Client: How does a binder grip a site made mostly of loops, where greasy methionines lie near acidic side chains and exposed backbone? The target is a bacterial EfeO-type cupredoxin-like domain-containing protein, and the binder is a helical minibinder of 85 residues.

Target: MKNIFFSLALASGLIGTVAPQVSAKPKVQTARVVIDGSYKPESVTLKAGIPATLSFTLKSDSGCGNTVVIPALKKTLALKVGQTKTVSFTPKKNQTLAFQCPMQMLNGKVVAR

Starting binder: SKKRRIRRKIRRKREFIKALLAKYKRLKREPDDSEEKRSLIRLIKPQLKKDAKQLRELIELLKGDDYDPSPPLALIREVEAEIAQ

The predicted pose of the binder on its target:
């Protein structure tokens, strides 16, 4: 009766060799829209509940793209060629946020998930 | 090159003017008279004038080149005729 505890512990508890995942650092998410006769991209996906910075860069002054209207934020961005302007907001779950030129000829959206 | 960039600007400007002119014509024909419609017309008409002027200036930059200005000039005339109504 000397070997009471036995090594049934070799159970092949195949402890996965998965290293602890390093926590993601970004407290802020960013996205970029380039305006060159159209919005690129026209649709931006962001994570809900995480503060976001959305940038708009005007590459060419064709059409109405030099002005970005964001009705849900009550913001209007006036841009010169080569200029970047930003808006910051926290997207809500299932939010769709439009960005457009004043004449509604350029139309884009943020989709929050 | 500089001339290739100008030709690209003409193409993009023509595409925008065609779309904006189509929207302008559509709004004028709609029977409703909402403030939204009136606000869009007030913005679009001056923009069409500005865009037609800019397109003409771009064509002038290609004077003496082997570029055919007839298609963009026809579009400018269409804009001018529609605005005059």

Consultant: Methionines generally suit nonpolar neighbours, while acids and backbone need polar partners to replace the water they lose. Every structure and outcome here is a model's prediction, untested by experiment.

Client: The first step is K23R, in the binder's first helix, where the lysine lies against target M105. Is that a gain or a loss for binding?

Consultant: A predicted loss. Arginine hydrogen-bonds to the backbone of target M103 but no longer rests on M105, so perhaps the bond doesn't repay the lost packing.

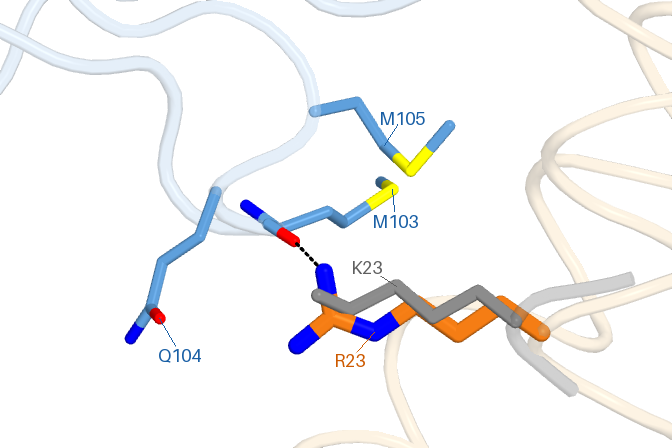
K23R near target M103, Q104 and M105, with the old side chain gray, the new one orange and target residues blue. These views use one predicted model apiece and draw its polar contacts as dashes; the text follows the consensus of the predictions, so the two can differ.

Client: Also in that helix, R12 forms a salt bridge with target D36, and F16 covers target G63, C64 and M105. Is R12H with F16Y neutral?

Consultant: No, it is modelled as detrimental. Histidine makes no lasting contact, and tyrosine keeps G63 and M105 but loses C64. Either change could be responsible.

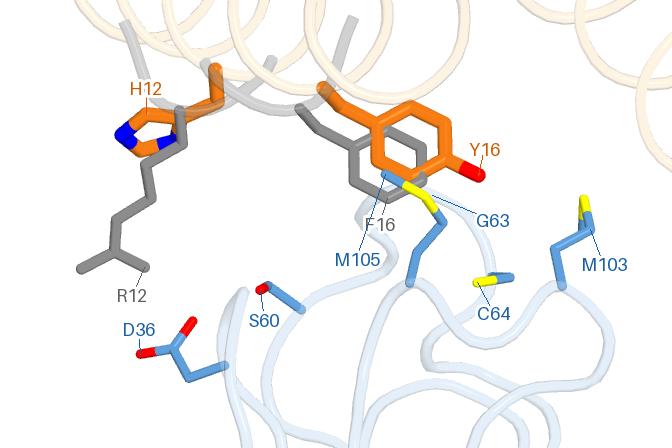
R12H and F16Y with target D36, G63, C64 and M105.

Client: A19 grazes target M105, and L43, in the second helix, rests on target P102. With A19Y and L43R, would binding stay the same?

Consultant: No, it is expected to fall sharply. No reliable complex emerges, so I can only suspect crowding by tyrosine or an unwelcome charge beside the proline.

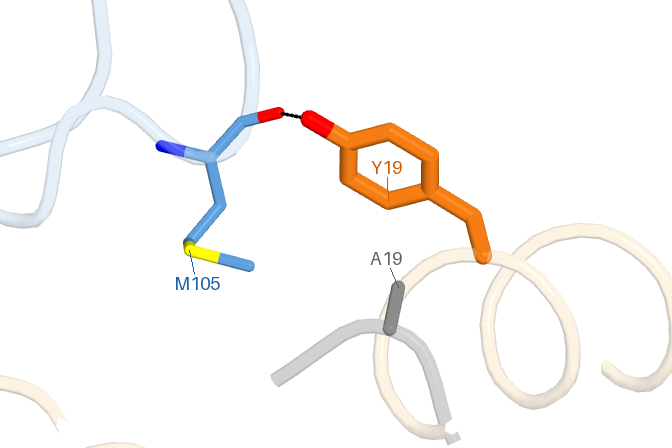
A19Y beside target M105.

Client: How does A19S with I44L stack up against the current lead, still the starting design? A19 skims target M105, and I44, in the second helix, meets target M103.

Consultant: Behind it, in the predictions. Both new residues keep the same partners, so the contacts don't explain the drop.

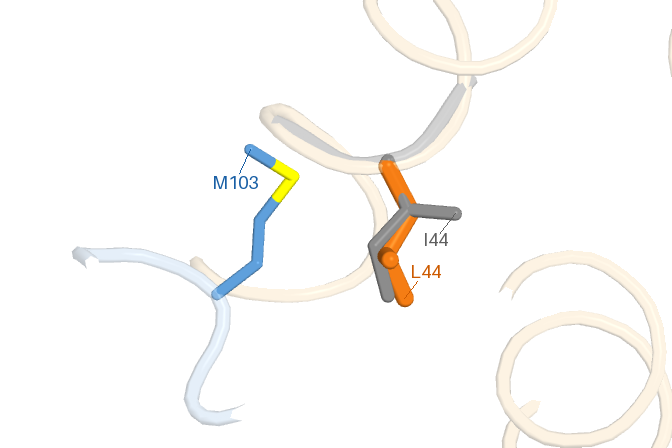
I44L beside target M103.

Client: Q54 in the second helix and P71 in the third have no stable hold on the target. Is Q54K with P71L likely to hurt?

Consultant: No, the pair is predicted to help, and it joins the current lead. Neither new residue engages the target, but binder R12 gains a hydrogen bond to target S60. Replacing proline might steady the third helix, though the two mutations can't be separated.

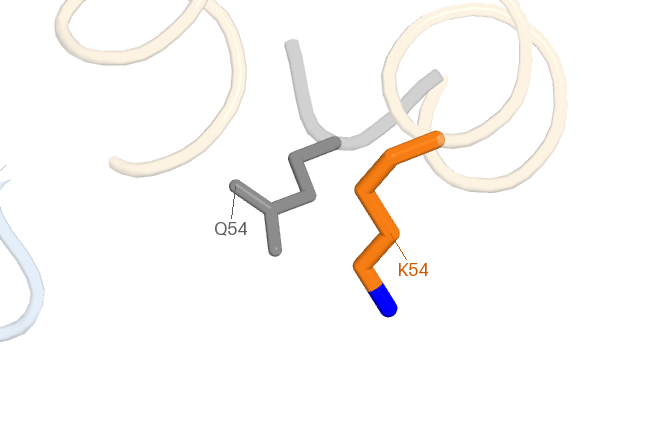
Q54K, with no target residue close enough to show.

Client: R12 now reaches both target D36 and S60. Is R12T an upgrade or a downgrade?

Consultant: A computed downgrade. Threonine only brushes target S62. It probably lacks the length and positive charge to serve this polar patch.

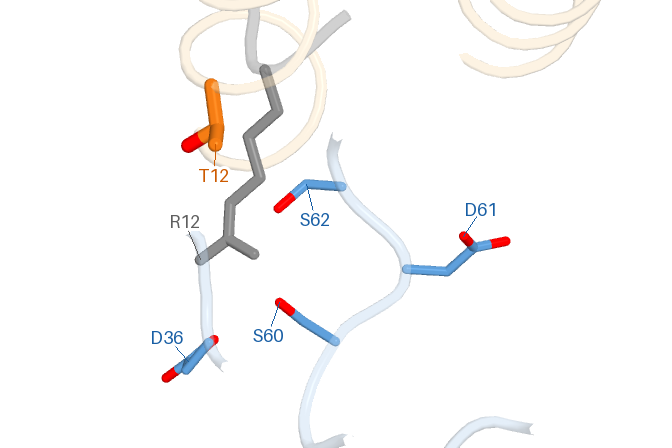
R12T with target D36, S60, D61 and S62.

Client: L20, in the first helix, touches target M103 and M105, while I44 touches M103. Would L20Y with I44Y be a gain or a loss?

Consultant: A large predicted loss, with no trustworthy placement of the binder. The aromatic rings may be too bulky around the methionines, though I can't say which matters more.

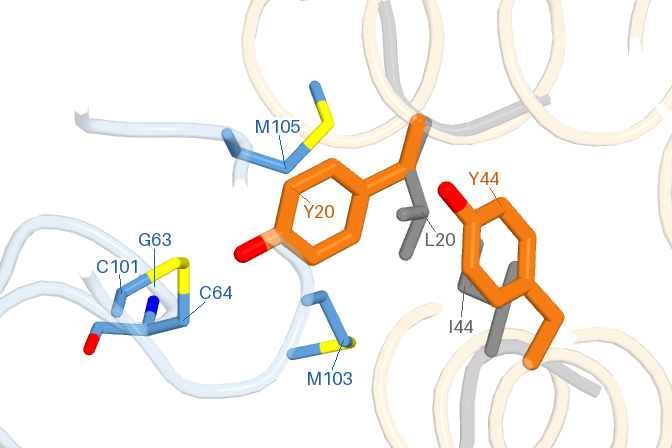
L20Y and I44Y, laid onto the earlier pose, near target M103 and M105.

Client: Is F16H neutral, given that the phenylalanine sits on target G63, C64 and M105?

Consultant: No, it is modelled as very detrimental. Histidine finds no stable contact, and binder R12 also loses target D36 and S60. That suggests the nonpolar phenyl ring anchors the helix and holds its neighbours in position.

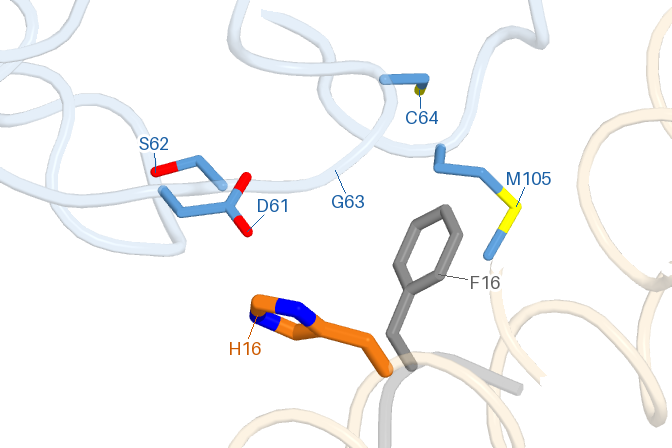
F16H with target G63, C64 and M105.

Client: I44 leans on target M103. If I44T were the only difference, would binding hold level?

Consultant: No, it is expected to decrease. Threonine scarcely reaches M103, binder F16 slips from target C64 and M105 toward G37, and binder L43 leaves target P102. A new salt bridge from binder K13 to target D61 doesn't compensate. The smaller, more polar side chain seems to let the interface shift.

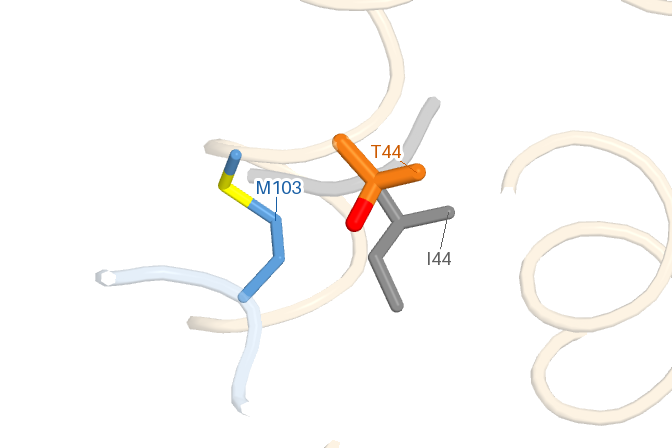
I44T beside target M103.

Client: Binder S39, in the second helix, and binder K63, in a loop, make no lasting target contact. How does S39A with K63E compare with the current lead?

Consultant: Roughly level, as computed, so the pair isn't kept. Both stay off the target, which may be why even a charge reversal is tolerated.

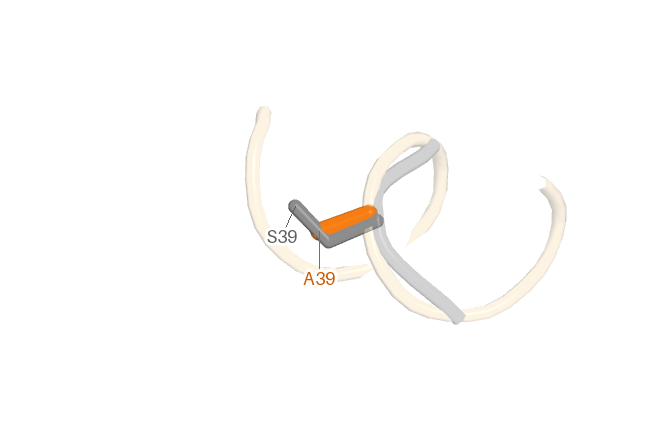
S39A, with no target residue within drawing range.

Client: P31, in a loop, and L75, in the third helix, don't engage the target either. Is P31G with L75T likely to hurt?

Consultant: No, predicted binding stays about the same, and the current lead stands. Neither new residue finds a partner. Binder K23 picks up a hydrogen bond to the target's M103 backbone, without evident benefit.

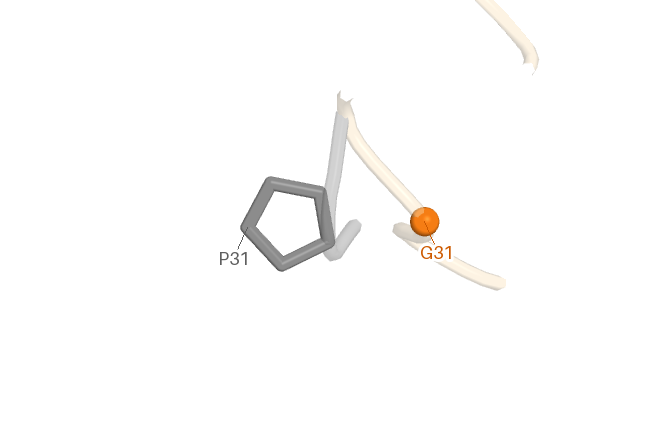
P31G, with the old binder laid onto the new pose and no target residue near enough to show.

Client: F16 covers target G63, C64 and M105, and L20 spans both target methionines. Is F16Q with L20W an upgrade or a downgrade?

Consultant: A steep downgrade in the model, which finds no dependable binding arrangement. Glutamine removes the phenyl ring while tryptophan adds bulk a turn away, and either could disrupt the fit.

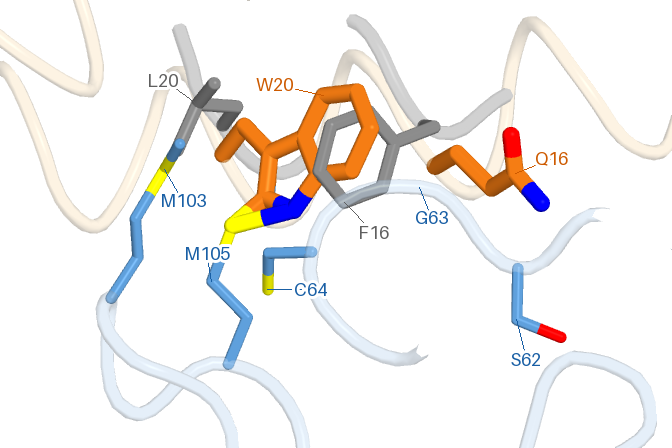
F16Q and L20W with target G63, C64, M103 and M105.

Client: Binder K13, in the first helix, grazes target G63, and binder E36, in the second, hydrogen-bonds to target Q104. Is K13R with E36T a gain or a loss?

Consultant: A predicted loss. Arginine only skims target D61, and threonine has no steady partner. Losing the Q104 bond is a plausible cause, but it isn't isolated.

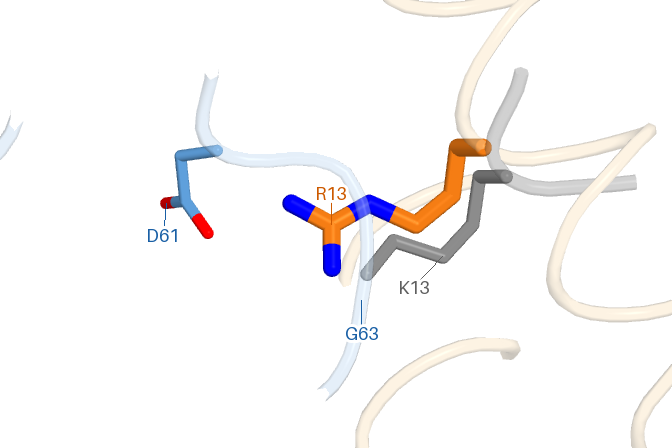
K13R near target D61 and G63.

Client: Is L20I neutral? The leucine nestles against target M103 and M105.

Consultant: No, it is computed to be detrimental. Isoleucine touches the same methionines, so the contacts offer no explanation. Branching next to the backbone may suit the helix or the packing less well.

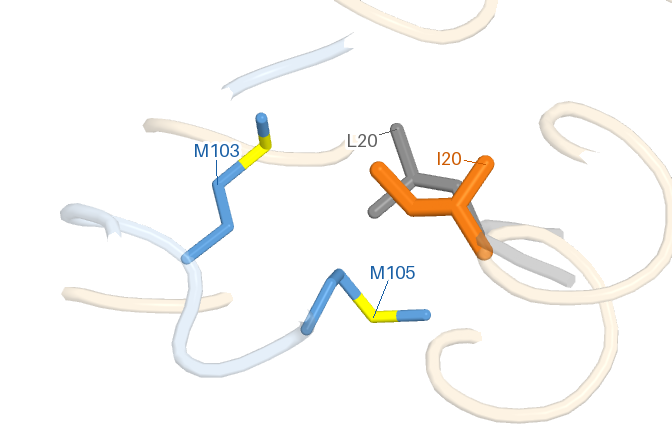
L20I with target M103 and M105.

Client: R12 pairs with target D36 and S60, and L20 with the methionines. With R12Y and L20K, would binding remain the same?

Consultant: No, it is predicted to drop heavily, and the binder has no convincing pose. The pair removes a charge from the acidic patch and puts one in the greasy patch, either of which could be costly.

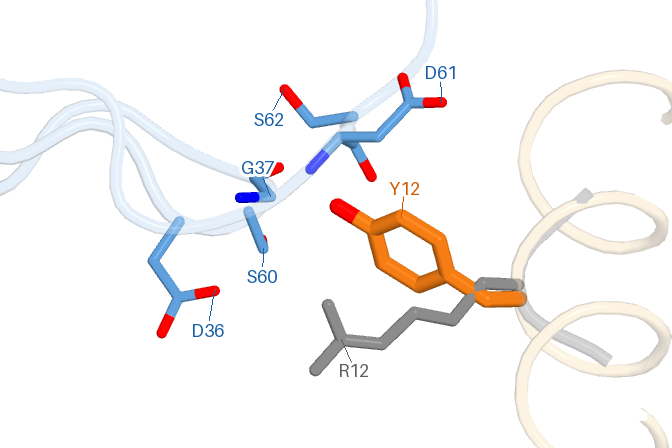
R12Y, laid onto the earlier pose, near target D36, S60 and S62.

Client: E15, in the first helix, has no stable target contact, while Q47, in the second, lies on target M103. How does E15D with Q47N stack up?

Consultant: Ahead in the predictions, so both enter the current lead. Aspartate stays off the target, and asparagine keeps M103. Binder F16 and L43 now also reach M103, and binder K23 bonds to the target's Q104 backbone. However, binder R12 loses target D36 and S60, and binder L40 leaves Q104. Closer packing around M103 may outweigh those losses, though neither mutation earns the credit alone.

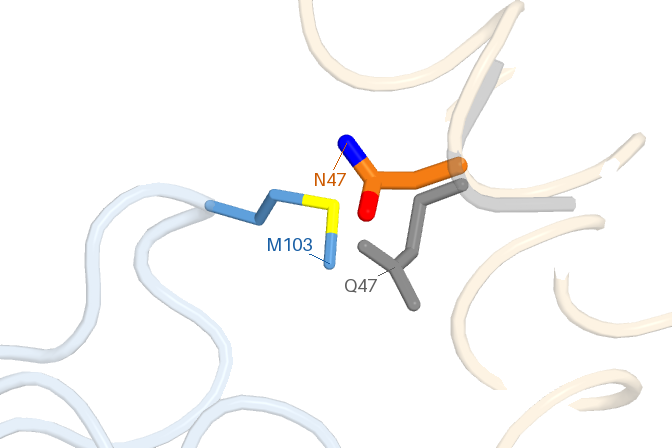
Q47N beside target M103.

Client: F16 now touches target G63, C64, M103 and M105. K23 rests on M105 and bonds to the Q104 backbone. Is F16W with K23L likely to hurt?

Consultant: Yes, badly, according to the model. Tryptophan trades M103 for target L106, and leucine keeps M105 but cannot make the hydrogen bond. An oversized ring, the missing bond or both could account for it.

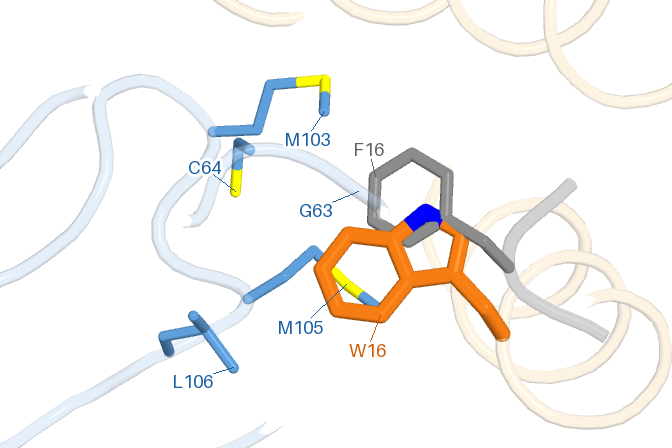
F16W with target G63, C64, M103, M105 and L106.

Client: N47 sits against target M103. Is N47K an upgrade or a downgrade?

Consultant: A predicted upgrade, and it is kept. Lysine still lies along M103 and adds a hydrogen bond to the target's G63 backbone, probably because its long carbon chain ends in a donor. Binder R12 regains target D36 and S60, and binder K13 bonds to the target's S62 backbone, although binder F16 and L43 give up M103.

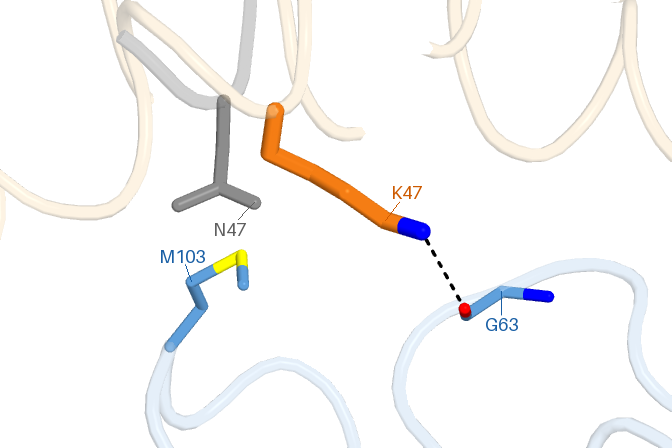
N47K with target G63 and M103.

Client: Which design comes out best overall?

Consultant: The one carrying E15D, Q47K, Q54K and P71L. It is predicted to bind far better than the start, with a confidently modelled interface.

Final binder: SKKRRIRRKIRRKRDFIKALLAKYKRLKREPDDSEEKRSLIRLIKPKLKKDAKKLRELIELLKGDDYDPSLPLALIREVEAEIAQ

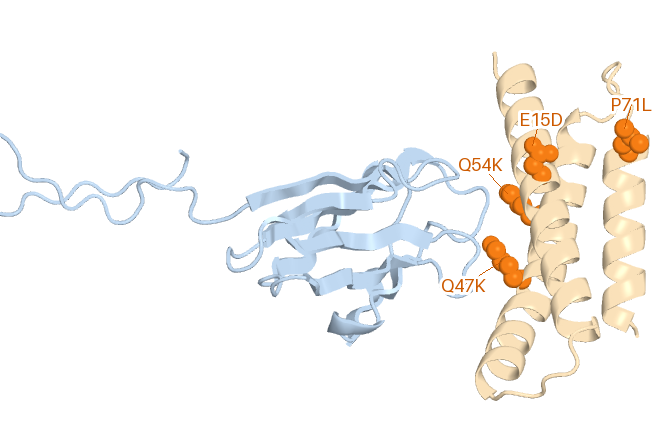
The final complex, with the target pale blue, the binder pale orange and side chains that differ from the start as orange spheres.

Client: So what does this target want from a binder?

Consultant: The predictions favor a closely fitted nonpolar core. On the binder, that means F16 over target G63, C64 and M105, L20 across both methionines, I44 and L40 on target M103, and L43 on target P102.

Around it, they favor long, positively charged side chains: binder R12 for target D36 and S60, K13 for the target's S62 backbone, K23 for its M103 and Q104 backbone, and K47 for its G63 backbone. K23 and K47 also lay their carbon chains against the methionines.

They disfavor polar replacements at binder positions 16 and 44 and a short side chain at 12. Bulkier rings in the core also fare poorly, though only paired mutations speak to that. Even close substitutes such as L20I and K23R lose ground, so an extra hydrogen bond is no reason by itself to give up a side chain that already fits.